# Side-chain substitutions in a minibinder against an archaeal rubrerythrin

The surface that the binder covers on this archaeal rubrerythrin has two parts. One is a helical stretch in which charged side chains surround exposed methionines, and the other is a neighbouring loop containing cysteines, prolines and a glycine. The binder, 82 residues long, lays its second and third helices and the loop between them across this surface. All structures and binding outcomes described here are computed, and none is measured.

Target sequence: MTKTEDGLKEAFAGESQARNKYEAYSRKAEKDGYTQIAKLFKAASEAERVHAKNHFENLDKIQETKENLKDAIEGEKFEHEDMYPEFVEAAKEENEDSALESFMYAMEVEKIHETLYKEALESVQNDEDLEETDIYVCQICGNTVFDEPPAACPICGYPKDEFKKVE

Starting binder sequence: DKIEEFVEALRSLAKEAIDKVRNGEMDEEELFKLLFKVFLEFVLNIDDIEEYEEYFKLYIELKAELFEDLEELEEEEEERRR

Predicted starting complex, target first:
Amino acid sequence: MTKTEDGLKEAFAGESQARNKYEAYSRKAEKDGYTQIAKLFKAASEAERVHAKNHFENLDKIQETKENLKDAIEGEKFEHEDMYPEFVEAAKEENEDSALESFMYAMEVEKIHETLYKEALESVQNDEDLEETDIYVCQICGNTVFDEPPAACPICGYPKDEFKKVE
Amino acid sequence: DKIEEFVEALRSLAKEAIDKVRNGEMDEEELFKLLFKVFLEFVLNIDDIEEYEEYFKLYIELKAELFEDLEELEEEEEERRR
């Protein structure tokens, strides 16, 4: 592994984190009444997304869709079977209630993602796309549903209004 | 059994707490924090993640019911104002 490849991996990780951090700062600035500063944070978040995209492309890890689906399935499976159970246990032992809840949300949602990706992989293996439908994401827990959201999210219990349509 | 005790504890808490929300003595954030604390008390010593998830799913179902109850309460108050 080269110094350049190590640098791309490190920068990709750092820029991906910065993107999400600046988006959160943008939301806070908006609540505080700093509308133009909120726009600046949002713009910086978008710039970091572009940086992360460029670095990931140079790592040459984007394969055919079938292979990317297999990679995604493996990643989601690891997260809900190995990673999040360990985090849940630690948060429970340490009495970190809010973190524990967010780990539980993520763990359950990653099971959903694995299932959805397996459906997509099966379609691609038959040379077909998924059926055209709307896709929604719960803004509380990240749950992902096709067609229309349920009256209450089965992962976090929040009402249908918390779902946002993917455009 | 322990699951029946869990469900009864959450439903009892929700009923009492919805009355306090109706009377303005508690807000929804306080209510949901309390509901989660009760969930934690029942699962504190559960080591099996699958068993833990079973309790969590029941807790989520009860939380969803509570959101519906709070929505109905808001609708009743809105109609009385008309």
């Amino acid at each position: 592994m080269t110094k350049t490849e190590d640098g791309l991996k490190e920068a990709f990780a750092g820029e991906s984190q910065a993107r999400n951090k600046y988006e959160a700062y943008s939301r806070k600035a908006e609540k505080d009444g700093y509308t133009q500063i909120a726009k600046l944070f949002k713009a910086a978040s978008e710039a970091e997304r572009v940086h992360a995209k460029n670095h990931f492309e140079n790592l040459d890890k984007i394969q055919e869709t079938k292979e990317n689906l297999k990679d995604a399935i493996e990643g989601e499976k690891f997260e809900h079977e190995d990673m999040y159970p360990e985090f849940v246990e630690a948060a429970k032992e340490e009495n970190e209630d809010s973190a524990l809840e967010s780990f539980m949300y993520a763990m359950e949602v990653e099971k959903i993602h694995e299932t959805l990706y397996k459906e997509a992989l099966e379609s691609v293996q038959n040379d077909e796309d998924l059926e055209e439908t709307d896709i929604y994401v719960c803004q509380i827990c990240g749950n992902t549903v096709f067609d229309e959201p349920p009256a209450a999210c089965p992962i976090c219990g929040y009402p249908k209004d918390e779902f946002k349509k993917v455009e | 059994d322990k699951i029946e005790e869990f469900v009864e504890a959450l439903r009892s808490l929700a009923k009492e707490a919805i009355d306090k929300v109706r009377n303005g003595e508690m807000d929804e954030e306080e209510l949901f924090k309390l509901l989660f604390k009760v969930f934690l008390e029942f699962v504190l010593n559960i080591d099996d993640i699958e068993e833990y998830e079973e309790y969590f799913k029941l807790y989520i179902e009860l939380k969803a019911e509570l959101f519906e109850d709070l929505e109905e309460l808001e609708e009743e108050e809105e109609e009385r104002r008309r």

Each mutant is made from the best design so far, initially the starting binder, and is compared with it. Substitutions always refer to the binder.

## 1. Y59K

Predicted binding after Y59K is far worse than that of the starting design. Binder Y59, in the third helix, only grazes target E101. A lysine might seem a good partner for that glutamate, but the mutant cannot be placed reliably on the target, so its contacts are unknown. The tyrosine may support the binder's shape in a way that a flexible, charged chain cannot, since its slender contact with the target does not explain so large a loss. Y59 is retained.

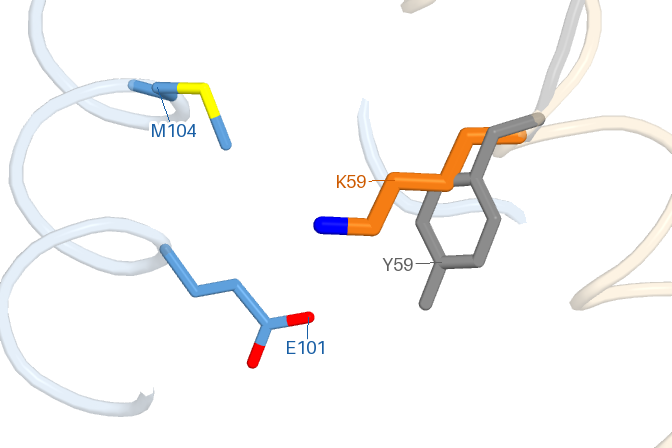
Y59K is shown near target E101 and M104, with the old side chain in gray, the new one in orange and the target's residues in blue. The close-ups each come from a single predicted structure, whose polar contacts are dashed; the text follows the consensus of the predictions, so the two can differ.

## 2. F36R, L44F, A64L and F67I

Once F36R, L44F, A64L and F67I are introduced, the modelled interaction weakens greatly. In the starting binder's second helix, F36 rests against target D97 and E101, and L44 brushes target K92. In the third, A64 meets target G157, while F67 covers target G157, Y158 and P159. The mutant yields no trustworthy arrangement of the complex. It removes two aromatic contacts and adds bulk at two other sites, so the loss cannot be assigned to any one substitution. None is kept.

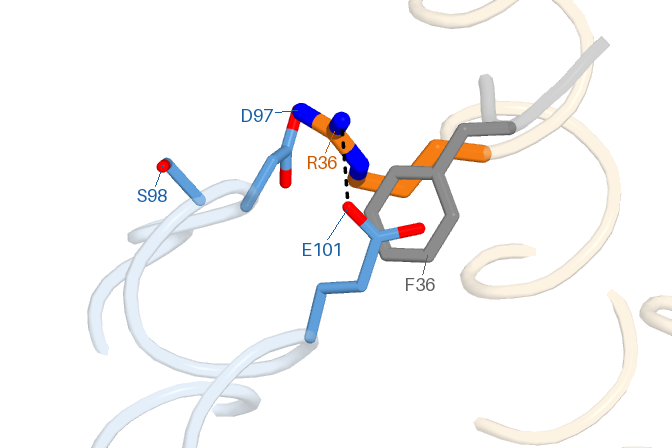
F36R is shown beside target D97, S98 and E101.

## 3. F67I

For F67I alone, the prediction is poorer binding. The flat ring of binder F67 spans G157, Y158 and P159 of the target loop, whereas the isoleucine mutant has no dependable docked position. A shorter, branched side chain probably cannot cover the same area. The loss is smaller than in the preceding mutant, which suggests that the other three substitutions there, taken together, also do harm. The phenylalanine stays.

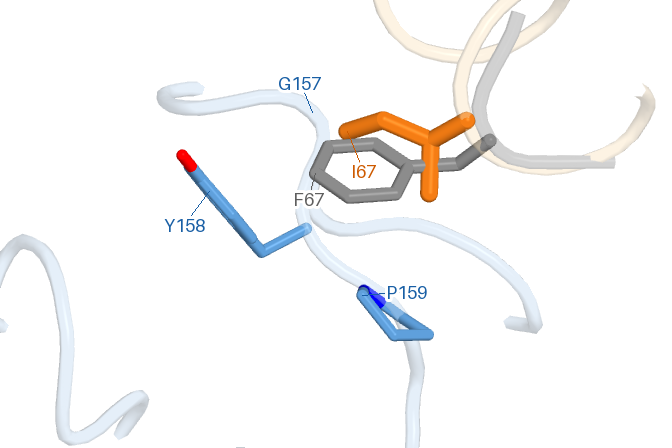
F67I is shown with target G157, Y158 and P159.

## 4. F36L, K37Q, I46F and F56W

With F36L, K37Q, I46F and F56W, the computed grip on the target is no tighter or looser than before. Binder L36 keeps the contacts with target D97 and E101, but Q37 gives up the lysine's salt bridge to D97 and hardly reaches it. In the binder's loop, F46 preserves the backbone hydrogen bond to target K92. W56 adds target E101 to the M104 and Y105 already met by the phenylalanine, and binder Y52 gains contact with target V88. Extra packing may offset the lost salt bridge, or each change may matter little. The set is not carried forward.

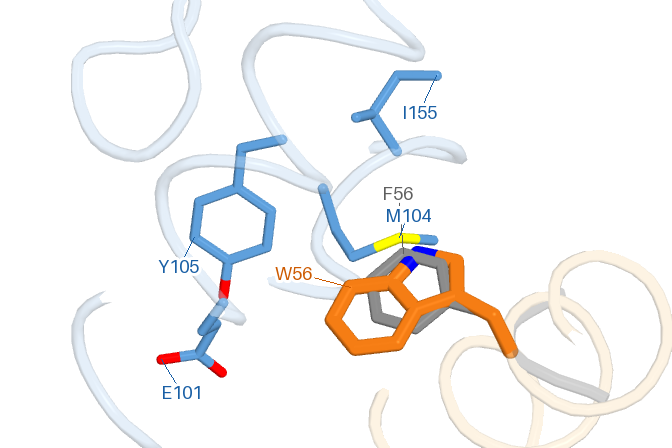
F56W is shown among target E101, M104, Y105 and I155.

## 5. F67L

The F67L mutant is predicted to bind more weakly than the best design so far. As with isoleucine, the contacts of binder F67 with target G157, Y158 and P159 give way to a complex whose geometry is uncertain. Leucine branches farther from the backbone, yet it also fails to stand in for the ring, so hydrophobicity alone appears insufficient in this design. F67L is set aside.

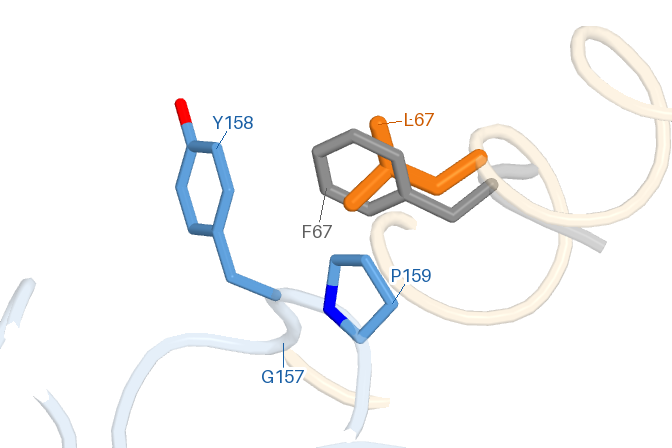
F67L is shown beside target G157, Y158 and P159.

## 6. L40F

Expected binding after L40F is on par with that of the best design so far. Binder L40, in the second helix, lies against target D97. The phenylalanine extends this contact to target N95 and L100, and binder Y52 again picks up target V88. Much of the surface reached by the ring is polar, which may be why broader contact brings no benefit. The leucine remains.

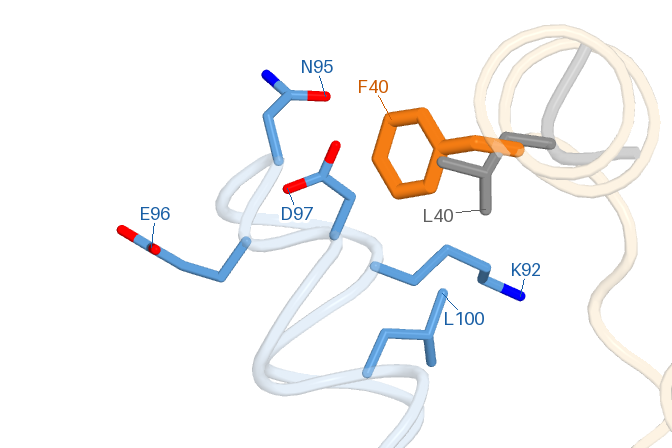
L40F is shown with target K92, N95, D97 and L100.

## 7. L44I

Once L44I is introduced, the predicted interaction persists essentially unaltered. Leucine and isoleucine at this second-helix position both make only glancing contact with target K92. Exchanging one aliphatic isomer for another at the edge of the interface offers the target no new chemistry, and the substitution is not adopted.

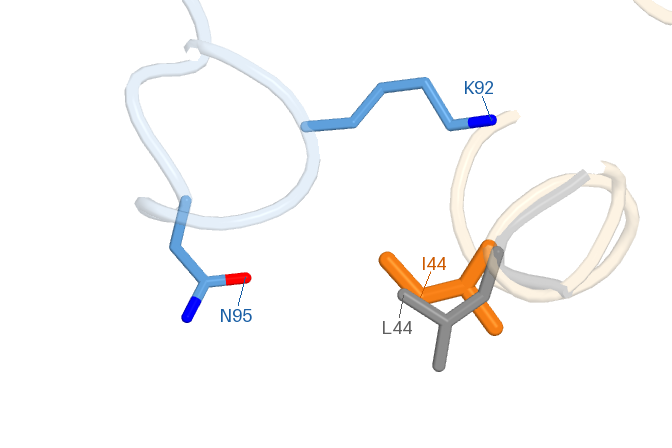
L44I is shown near target K92 and N95.

## 8. I46L

I46L leaves computed binding unaffected. Binder residue 46 hydrogen-bonds to target K92 through its backbone, and the bond survives with leucine as it does with phenylalanine. Nearby, the backbone of binder L44 and binder Y52 both gain hydrogen bonds to K92, while Y52 loses contact with target M104. These rearrangements appear to balance, and the starting binder remains the best design so far.

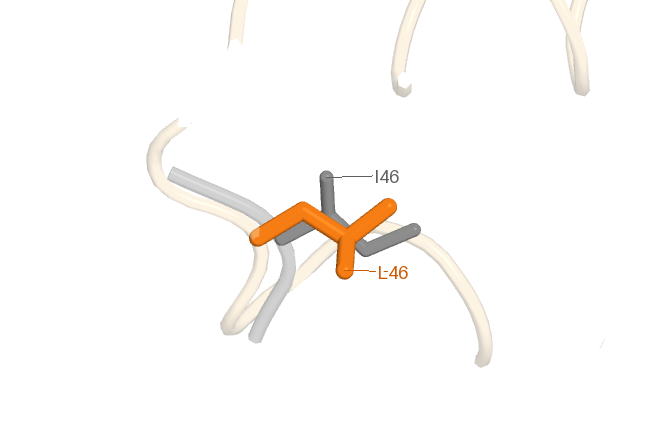
I46L is shown with no target residue close enough to be drawn.

## 9. E53S

The E53S mutant's predicted grip on the target is tighter than before. Binder E53, in the third helix, touches target M107 and forms a salt bridge with target K111, but it also puts a negative charge close to target E108. The small, neutral serine hydrogen-bonds to both E108 and K111. Binder E50 takes over the salt bridge to K111, binder I49 gains contact with target P85, and binder K63 with target Y158. The likely explanation is that repulsion is removed while K111 remains paired. E53S is carried forward.

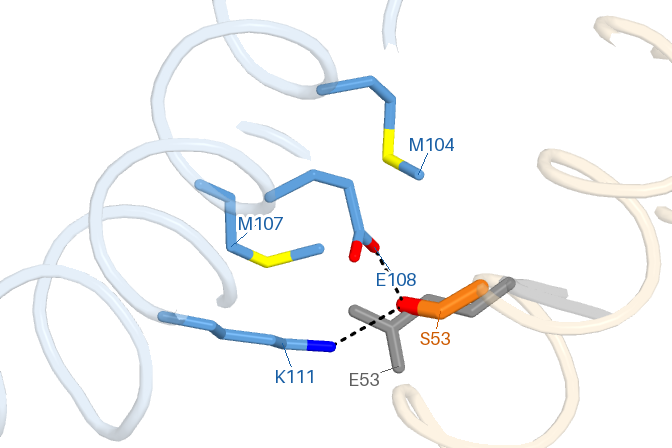
E53S is shown among target M104, M107, E108 and K111.

## 10. F67L

When F67L is added to the binder carrying S53, its modelled binding is weaker than that of the best design so far. This time the contacts can be read: binder L67 touches target Y158 but loses G157 and P159. This supports the inference that the ring contributes by covering more of the loop. F67 is kept.

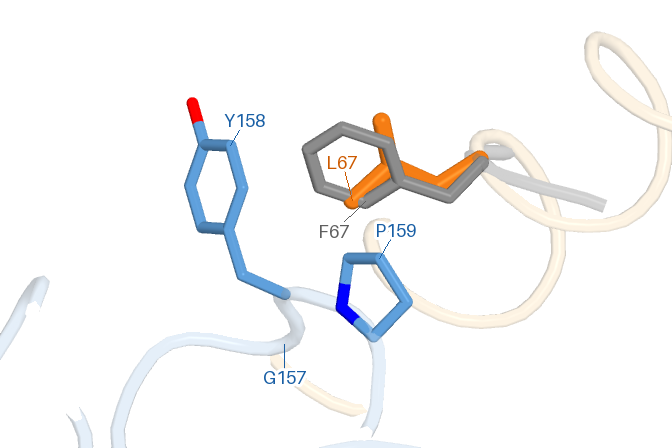
F67L, in the binder carrying S53, is shown with target G157, Y158 and P159.

## 11. L44K

Predicted binding after L44K is better than that of the best design so far. Binder K44 only skims target K92, just as the leucine does, so direct contacts do not explain the gain. A lysine may suit this peripheral position better than either leucine or isoleucine because it is readily solvated, and it also reduces the net negative charge of an acidic binder facing an acidic target. L44K joins E53S.

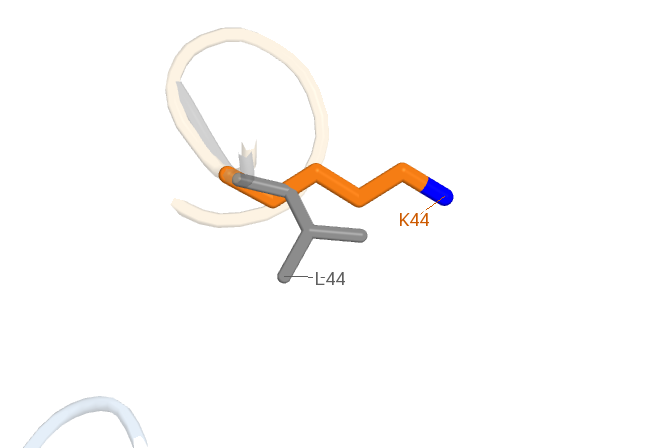
L44K is shown without target residues, none being near enough to draw.

## 12. Y52V

Once Y52V is introduced, the computed interaction strengthens. Binder Y52, in the third helix, lies against target K92 and M104, and the valine keeps only M104. The second helix then engages differently: binder L40 moves from target D97 and L100 to K92, the backbone of binder V43 hydrogen-bonds to K92, and binder K44 hydrogen-bonds to target N95. A hydrogen bond between binder Y59 and target E101 is lost. Removing the bulky ring plausibly lets the end of the second helix settle around K92, while valine still gives the methionine a nonpolar partner. Y52V is retained with E53S and L44K.

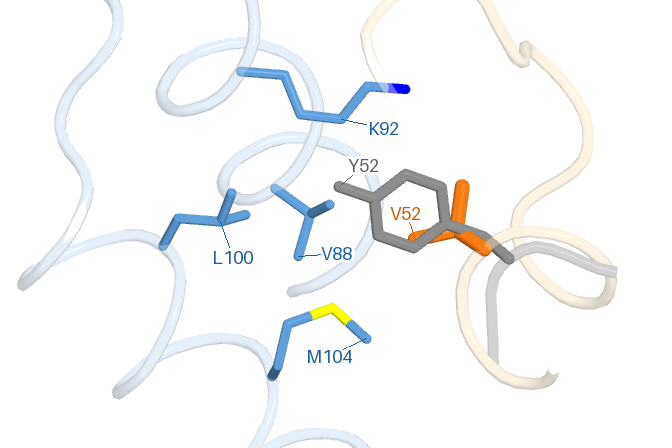
Y52V is shown with target V88, K92, L100 and M104.

## 13. F67L

In the binder that now carries K44, V52 and S53, F67L is predicted to leave binding about the same. Binder L67 again reaches only target Y158, losing G157 and P159, and binder K63 loses its hydrogen bond to the backbone of target C156. The contacts alone do not explain this tolerance, although firmer attachment elsewhere may reduce dependence on the ring. With no gain from leucine, F67 stays.

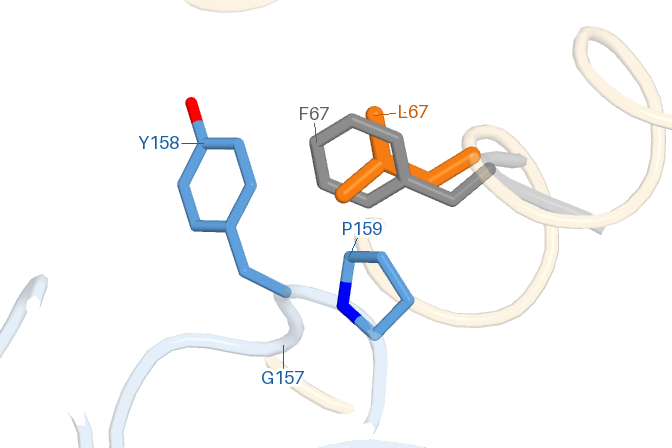
F67L, in the binder carrying K44, V52 and S53, is shown beside target G157, Y158 and P159.

## 14. E68A

The expected grip of the E68A mutant is no tighter or looser than before. Although binder position 68 adjoins F67 in the third helix, neither glutamate nor alanine makes a lasting contact with the target. Removing this negative charge has no evident benefit, which cautions against explaining the L44K gain by net charge alone. E68A is not kept.

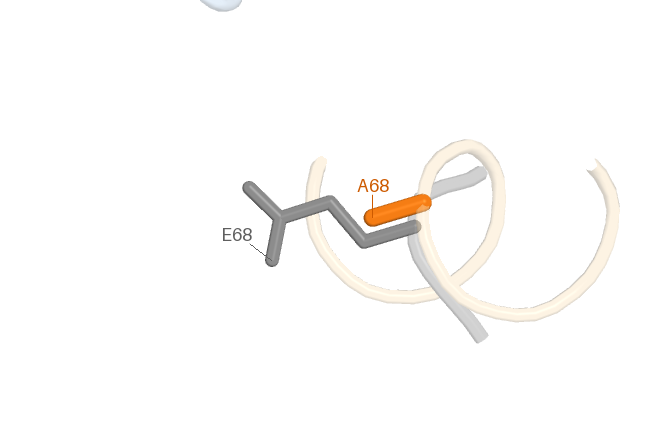
E68A is shown with no target residue within drawing range.

## 15. A64R

The A64R mutant is computed to bind more weakly than the best design so far. Binder A64 sits against target G157, where the lack of a side chain allows close approach. Arginine keeps that contact, adds target A152 and P154, and hydrogen-bonds to the backbone of A152. Binder K63, however, loses its hydrogen bond to target Y105. The long side chain probably disturbs the seating of the third helix at a cost that its new contacts do not repay. Alanine is retained.

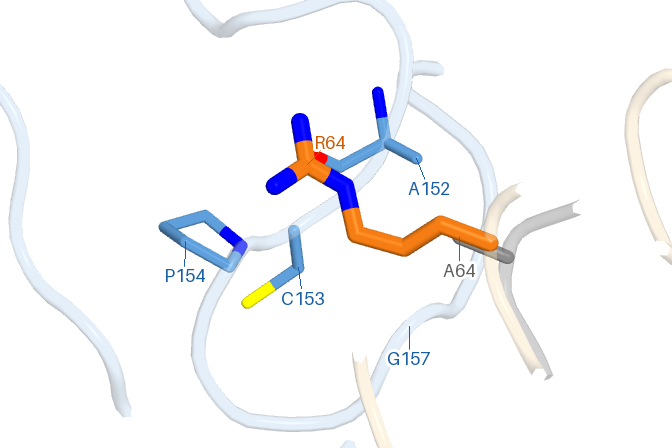
A64R is shown against target A152, C153, P154 and G157.

## 16. F6M, F36L, L40A and E77K

Predicted binding after F6M, F36L, L40A and E77K is better than that of the best design so far. Binder positions 6, in the first helix, and 77, in the third, have no persistent target contact before or after. Binder L36 keeps target D97 and E101 but loses the phenylalanine's contact with L100. Binder A40 gives up the leucine's contact with target K92 and only brushes D97 and L100.

Around them, binder F39 meets target L100, binder K44 hydrogen-bonds to the backbone of target K92, and binder Y59 regains its hydrogen bond to target E101, while binder K63 loses contact with target Y158. Smaller side chains may allow the second helix to fit more closely, but the individual contributions are not separable, and the two distant substitutions could also matter. All four are kept.

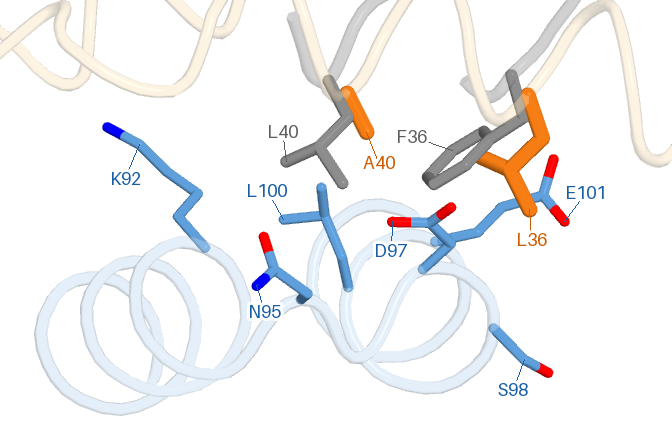
F36L and L40A are shown with target K92, N95, D97, L100 and E101.

## The resulting design and what the target favors

The best design overall carries F6M, F36L, L40A, L44K, Y52V, E53S and E77K. Its interface is modelled with confidence, and its predicted binding is far better than that of the starting binder.

Final binder sequence: DKIEEMVEALRSLAKEAIDKVRNGEMDEEELFKLLLKVFAEFVKNIDDIEEVSEYFKLYIELKAELFEDLEELEEEKEERRR

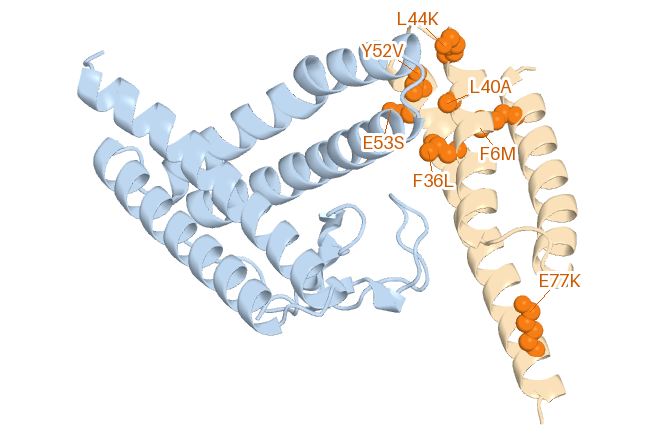
The whole final complex is shown with the target in pale blue, the binder in pale orange and the side chains that differ from the start as orange spheres.

The predictions favor a nonpolar centre on the third helix. Binder I49 meets target P85, V88 and M107, a compact V52 meets M104, and an aromatic F56 covers M104, Y105 and E108. Beside this centre, a small neutral hydrogen-bonding residue at binder position 53 suits target E108 and K111, with binder E50 supplying the salt bridge. Binder Y59 and K63 engage target E101, and K63 also bonds to Y105 and the backbone of C156.

At the target loop, the modelled interface uses binder I60 against I155 and C156, a small A64 against G157, and the ring of F67 across G157 to P159. On the opposite flank, target K92 bonds to the backbone of binder V43 and I46, and lysine is preferred at binder position 44, where it reaches N95. Binder L36 and A40 accompany the contact of F39 with target L100, although they are favored only as part of a combination.

The predictions argue against an acidic side chain at binder position 53, lysine at 59, arginine at 64 and tyrosine at 52. Aliphatic replacements at 67 are harmful or at best neutral. Added bulk offers no computed gain in these mutants even where it widens contact, and the target appears better served by side chains that let the binder's helices sit close and leave its charged groups suitably paired.